# Editing a minibinder against a Dinghuibacter helix-turn-helix protein

The target is a helix-turn-helix protein from Dinghuibacter, possibly a single domain of it.

Target sequence: MDLSFDAALSPMTRSSLGKTISFRRKLLGLTREKLATLANINLRDVIRIEAGESPQIDDYILLIRGMDGDIFVRWNS

Starting binder: SEEEEEEEAAAAADAALTEEDVEFFREQMEAFKRNPNLVEDILEMARRSSSPVQARLLTLLAGLNGRLFREYDEDPAGMEAGIEEIERRYAAR

Co-folded model of the target and the binder:
Amino acid sequence: MDLSFDAALSPMTRSSLGKTISFRRKLLGLTREKLATLANINLRDVIRIEAGESPQIDDYILLIRGMDGDIFVRWNS
Amino acid sequence: SEEEEEEEAAAAADAALTEEDVEFFREQMEAFKRNPNLVEDILEMARRSSSPVQARLLTLLAGLNGRLFREYDEDPAGMEAGIEEIERRYAAR
């Protein structure tokens, strides 16, 4: 286990998630506004999530499902 | 109309990959190439995390990266071509 990673993880994890979400969204050719519509969340929350700010975890789930509706099903099994 | 063209250009810019985005992606791909078990290692960190929020964030990160790594591993040339297509589409901006 990487102890330094666990100790500082939350801010770095949020930043990495935001960058990965932003990258995935752009691969799909989506604006943040279109993604907000697909995920049924506010545009402001998409912007915050991609910036790595402190969003609710459920908003991440909604965004990921809006882009790729089967990720959680496969990783939960 | 000029207004429609400006809105289309703004939308195209919002959807465009930047040089920083591509660098981030390539760094993640290099990490995966060096450690094909990276997704499993992230999931193990999630299981061992003392923070439930961190554990859930790590699980989400593993899922997103795992999908991205799998798509790359299955068709690296196709994914690189797709990235180049997106970059070309918006390079004149």

All structures and binding outcomes here are computed predictions, not assay measurements.

## Helix 4 and its neighbours

The first mutant combines Ser51Asp, Gln54Leu and Arg67Gln. Binder Ser51 has no steady contact, Gln54 rests on target Leu9, and Arg67 pairs with target Asp68 and Asp70 but lies near Arg24. The set is predicted to be advantageous and becomes the incumbent. Leu54 spreads over target Asp6, Leu9, Ser10 and Thr13, Gln67 hydrogen-bonds to Asp68, and Asp51 grazes Asp6. Broader packing and less charge repulsion may both help.

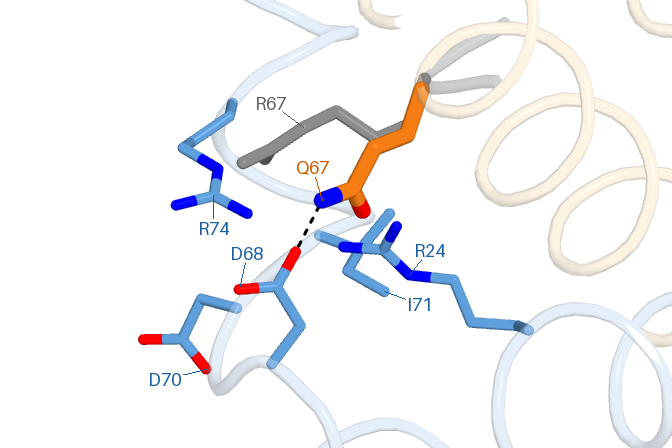
Arg67Gln near target Arg24, Asp68 and Asp70, with the old side chain gray, the new one orange and target residues blue. Here and below, any dashes link polar atoms that lie close in one sampled model; only those that persist from model to model count as bonds in the text.

Next come Ser49Lys, Ser50Leu and Gln67Phe. Ser49 brushes target Asp6, Ser50 hydrogen-bonds to it, and Gln67 touches target Arg24 and Asp68. The predicted effect is damaging. The binder shifts, both loop positions lose Asp6, and Phe67 only skims Arg24. Lost hydrogen bonds are a plausible cause.

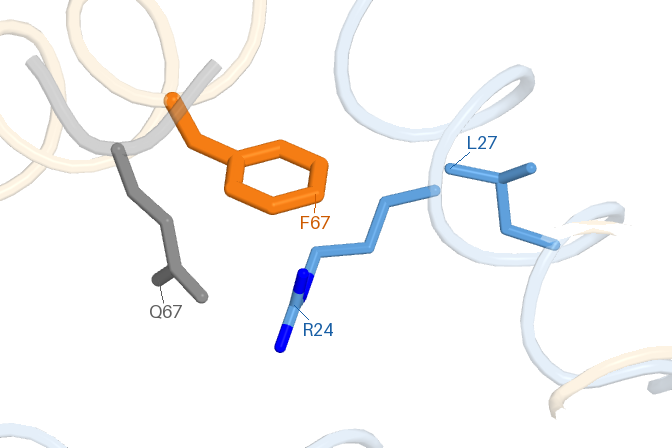
Gln67Phe beside target Arg24 and Leu27, with the old binder overlaid on the new pose.

Arg56Leu and Glu71Arg replace a residue lying against target Ile57 and one salt-bridged to target Arg24. This pair is predicted to be damaging. Leu56 keeps Ile57, but Arg71 finds no steady partner, so the broken salt bridge is the likelier problem.

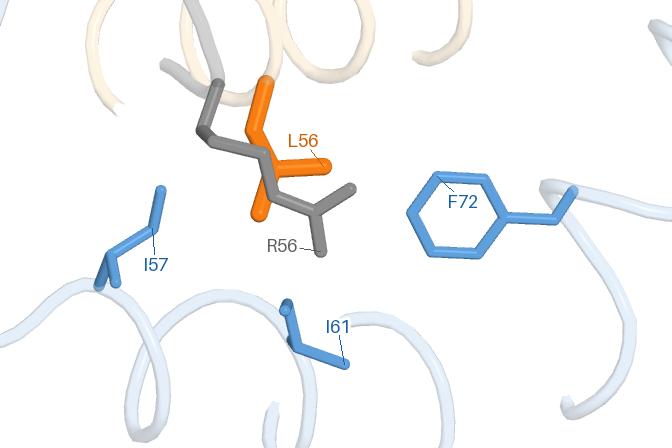
Arg56Leu with target Ile57, Ile61 and Phe72.

## Around target Phe23 and Thr20

Phe25Lys and Leu58Ile alter residues resting on target Phe23 and Thr13, respectively. They are predicted to be severely damaging. The pose moves and Ile58 loses contact. Lys25 still reaches Phe23 but brings positive charge near target Arg24, which probably adds to the cost of lost packing.

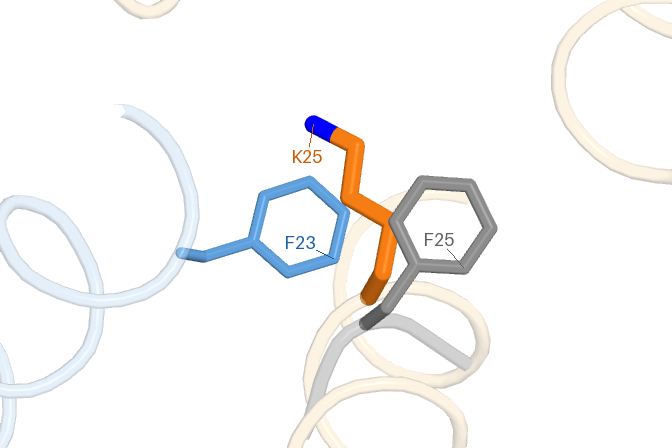
Phe25Lys next to target Phe23.

In helix 5, Met79Phe and Gly82Arg change a methionine that grazes target Leu27 and a glycine with no steady contact. The mutant is predicted to be advantageous and takes over as incumbent. Phe79 packs against target Phe23 and Leu27, while Arg82 lies on Leu27 and hydrogen-bonds to its backbone. Together they seem to cover an underused hydrophobic patch.

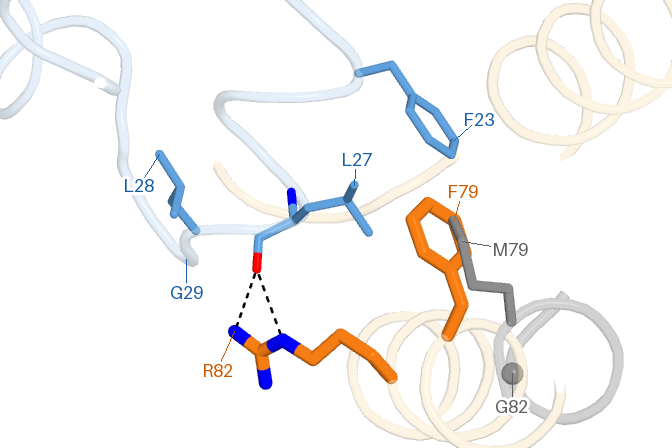
Met79Phe and Gly82Arg with target Phe23, Leu27, Leu28 and Gly29.

Glu20Asp comes with Asn65Leu. Binder Glu20 has no steady partner, and Asn65 only brushes target Thr20. The prediction is advantageous, so both edits join the incumbent. Asp20 also makes no steady contact, but Leu65 settles on Thr20, plausibly burying its methyl group. Elsewhere, binder Phe24 gains target Ser16, and binder Ser49 hydrogen-bonds to target Asp6.

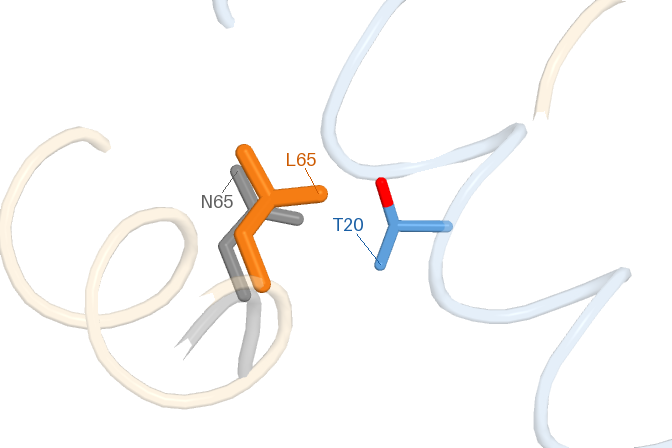
Asn65Leu beside target Thr20.

## The target's N-terminal stretch and the binder's helix 2

Phe24Asn and Leu54Glu swap out a ring on target Ser16, Lys19 and Thr20 and the leucine spanning target Asp6 to Thr13. This is predicted to be damaging. Asn24 hardly reaches Lys19. Glu54 hydrogen-bonds to target Ser10 and Thr13, but the binder's serines release Asp6. The new polar contacts apparently cannot repay these losses.

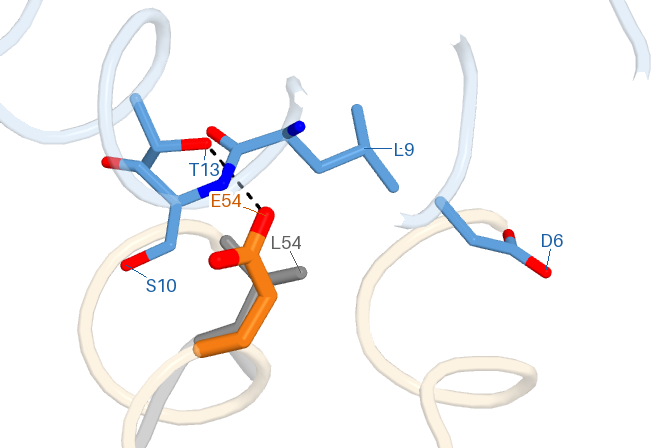
Leu54Glu among target Asp6, Leu9, Ser10 and Thr13.

Phe25Met and Leu54Gly revisit the contact with target Phe23 and that same leucine. The pair is predicted to be highly damaging. Met25 still touches Phe23, whereas Gly54 holds nothing. The missing side chain probably leaves a gap, though losing the ring may also matter.

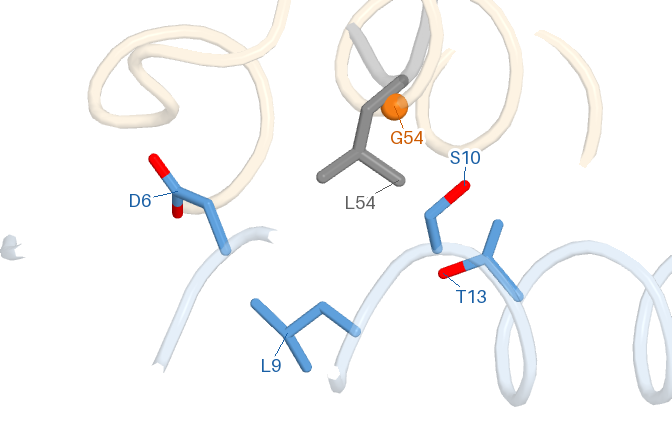
Leu54Gly with target Asp6, Leu9, Ser10 and Thr13.

Another mutant carries Ala15Val, Asp21Arg and Arg48Tyr. Ala15 skims the target around Gly29, Asp21 forms a salt bridge with target Lys26, and Arg48 has no steady contact. These edits are predicted to be very damaging. No reliable binding pose emerges, so there are no new contacts to read. Placing arginine opposite Lys26 is a reasonable suspect.

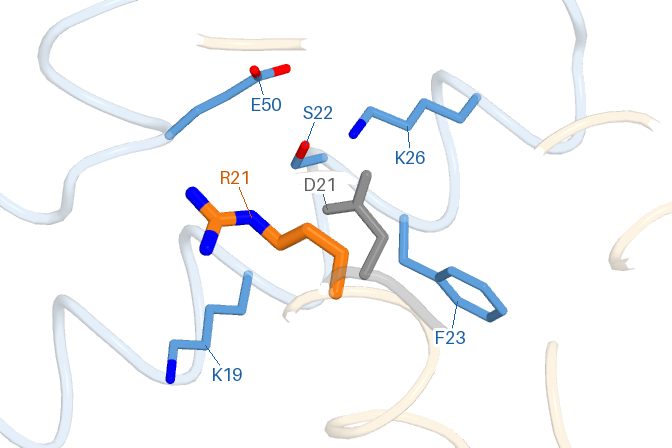
Asp21Arg near target Lys19, Phe23 and Lys26.

## Leucines and loops across the interface

Leu17Ile and Leu64Phe change a binder loop residue on target Phe23 and Lys26 and a helix 4 residue on target Thr20 and Ile64. The predicted outcome is strongly damaging. Ile17 keeps its partners, and Phe64 adds target Ile21, Arg24 and Met67. The contacts do not explain the drop, although the ring might crowd this site.

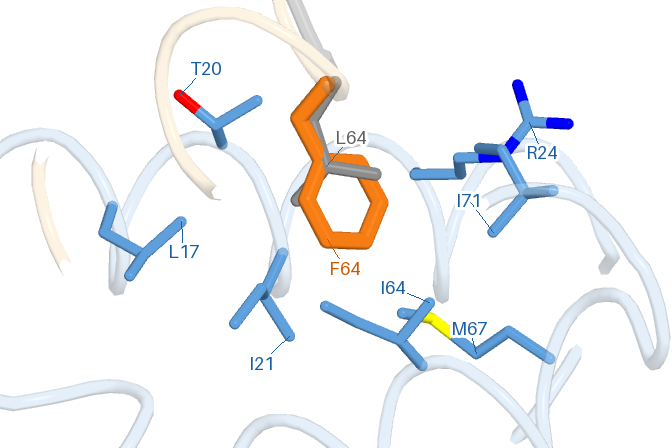
Leu64Phe among target Thr20, Ile21, Arg24, Ile64 and Met67.

Asp14Leu is paired with Leu57Met. Binder Asp14 makes salt bridges and hydrogen bonds with target Arg25 and Arg32, and Leu57 sits on target Arg14, Leu17, Ile57 and Tyr60. The pair is predicted to be tolerated, with no clear change, so the incumbent stays. Leu14 gives up the polar network, while Met57 keeps its partners and adds target Pro55. New hydrogen bonds from binder Thr18 to target Arg32 and binder Asp21 to target Ser22 may compensate.

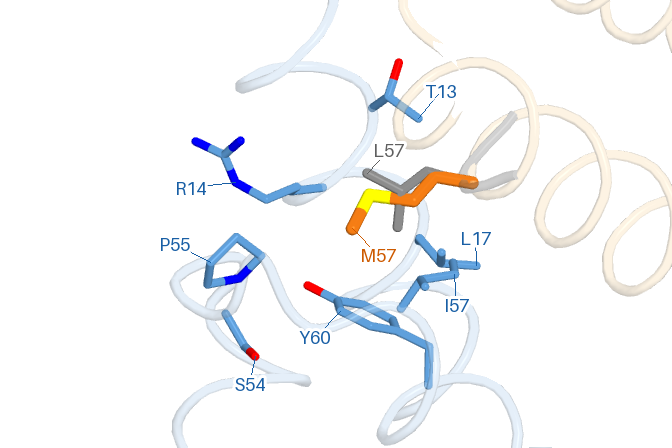
Leu57Met with target Arg14, Leu17, Pro55, Ile57 and Tyr60.

Leu17Tyr, Asp51Tyr and Gly63Val enlarge the binder leucine on target Phe23 and Lys26, and residues that graze target Asp6 and Trp75, respectively. Together they are predicted to be severely damaging. Tyr17 hydrogen-bonds to the backbone of target Phe23 and Leu27, and Val63 has no steady contact. Tyr51 lies on target Asp6 while the serines' hydrogen bonds to it vanish, perhaps because the ring displaces them.

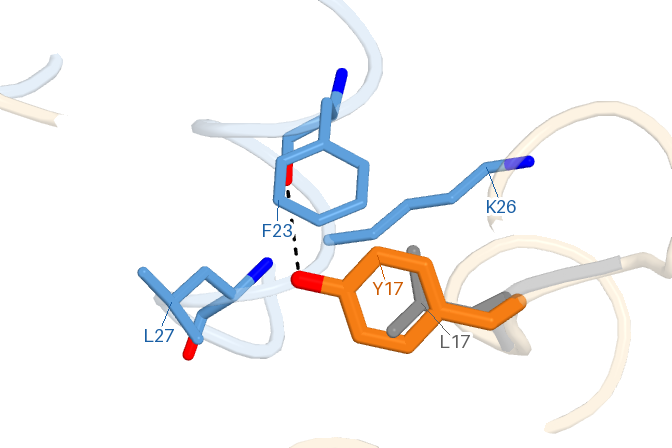
Leu17Tyr beside target Phe23, Lys26 and Leu27.

Leu54Tyr and Leu57Tyr put rings in place of the leucines covering target Asp6 to Thr13 and the patch around target Leu17 and Tyr60. The result is predicted to be damaging. Tyr54 barely reaches Thr13, and Tyr57 hydrogen-bonds to the backbone of target Pro55 but loses Leu17. Tyrosine may be too large for one or both sites.

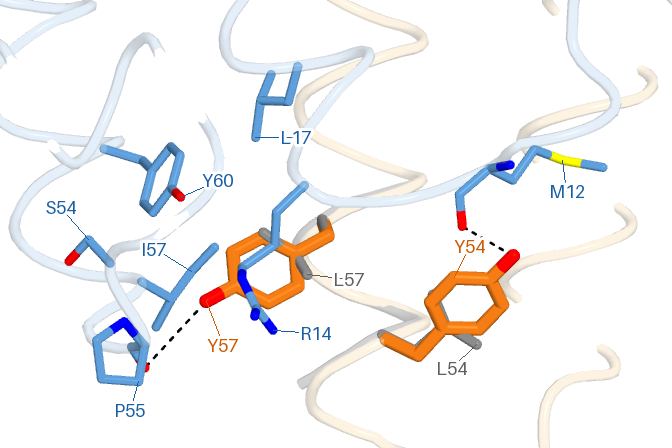
Leu54Tyr and Leu57Tyr near target Met12, Arg14, Pro55 and Tyr60, with the old binder overlaid on the new pose.

## Polar positions and nearby packing

Asp20Glu restores a binder residue at a position without steady contact, and Gln67Ile replaces a glutamine now resting on target Ile71. This mutant is predicted to be tolerated, about level with the incumbent, and is not kept. Glu20 remains unpaired, and Ile67 packs on target Asp68 and Ile71. Position 67 seems not to need a polar group.

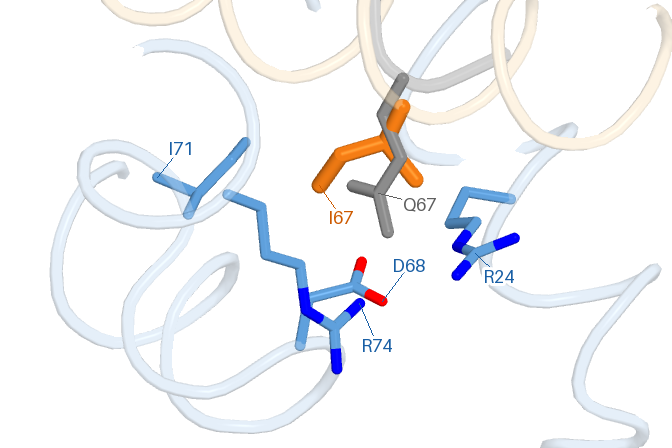
Gln67Ile with target Arg24, Asp68 and Ile71.

Asp14Gln and Phe24Gln alter the aspartate bridging target Arg25 and Arg32 and the ring over target Ser16, Lys19 and Thr20. They are predicted to be highly damaging. The pose shifts, Gln14 keeps hydrogen bonds but no salt bridges, and Gln24 retains only Lys19. Since Asp14 was replaced earlier without net cost, the lost ring looks more responsible.

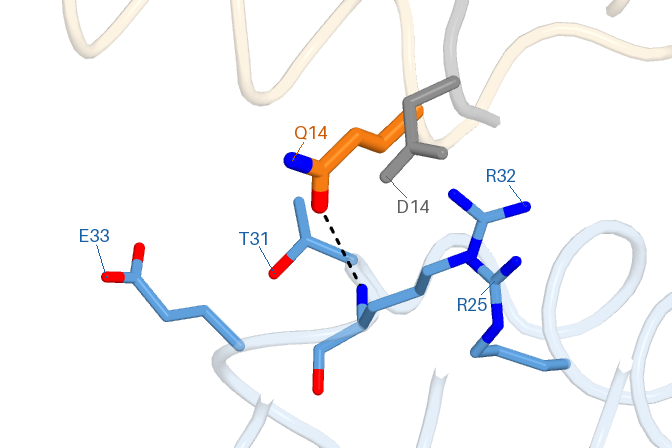
Asp14Gln near target Arg25, Thr31 and Arg32.

Leu54His, Gly63Ile and Phe79Tyr change the leucine over target Asp6 to Thr13, the glycine near target Trp75, and the ring on target Phe23 and Leu27. The combination is predicted to be tolerated but no better, leaving the incumbent in place. His54 keeps the leucine's partners and hydrogen-bonds to Thr13, Tyr79 packs as before, and Ile63 has no steady contact. Preserved coverage probably explains the tie.

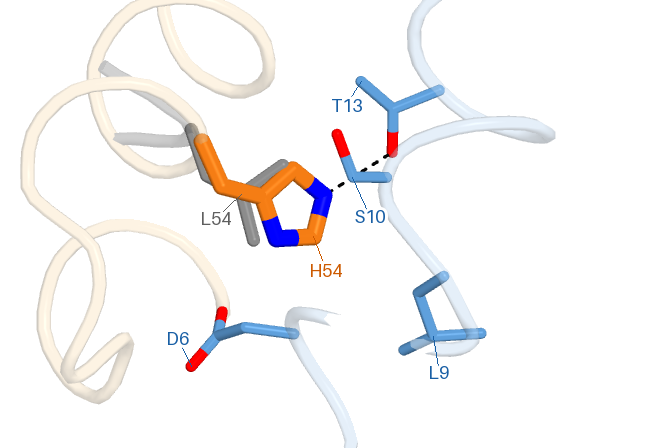
Leu54His among target Asp6, Leu9, Ser10 and Thr13.

## What this target wants

The best design carries Glu20Asp, Ser51Asp, Gln54Leu, Asn65Leu, Arg67Gln, Met79Phe and Gly82Arg. It is predicted to be far better than the start, with a confidently modelled interface.

Final binder: SEEEEEEEAAAAADAALTEDDVEFFREQMEAFKRNPNLVEDILEMARRSSDPVLARLLTLLAGLLGQLFREYDEDPAGFEARIEEIERRYAAR

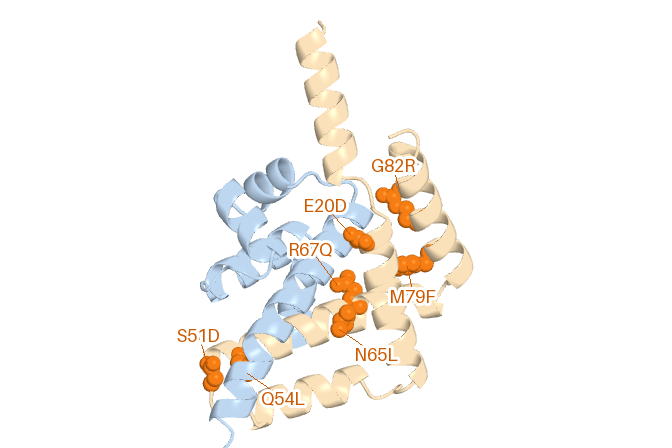
The final complex, with the target pale blue, the binder pale orange and side chains that differ from the start as orange spheres.

Edits always came in groups, so individual preferences are inferences. The predictions favor a leucine-rich helix 4, with binder positions 54, 57, 58, 60, 61, 64 and 65 covering the target from Leu9 to Thr20 and around Tyr60 and Ile64. Position 54 needs a side chain that spans target Asp6 to Thr13, as leucine or histidine does, and 57 also accepts methionine. They also favor binder Leu17, Phe25 and an aromatic at 79 around target Phe23, Phe24 over target Ser16 to Thr20, and Arg82 at the backbone of target Leu27.

Among polar contacts, the predictions favor serines at 49 and 50 for target Asp6, and acids at 21 and 71 for target Lys26 and Arg24. Binder Asp14 pairs with target arginines but appears replaceable, and 67 takes glutamine or isoleucine. They disfavor positive charge facing target Arg24 or Lys26, bulky residues in the serine loop, large rings at 17, 57 or 64, and trading broad packing for isolated hydrogen bonds.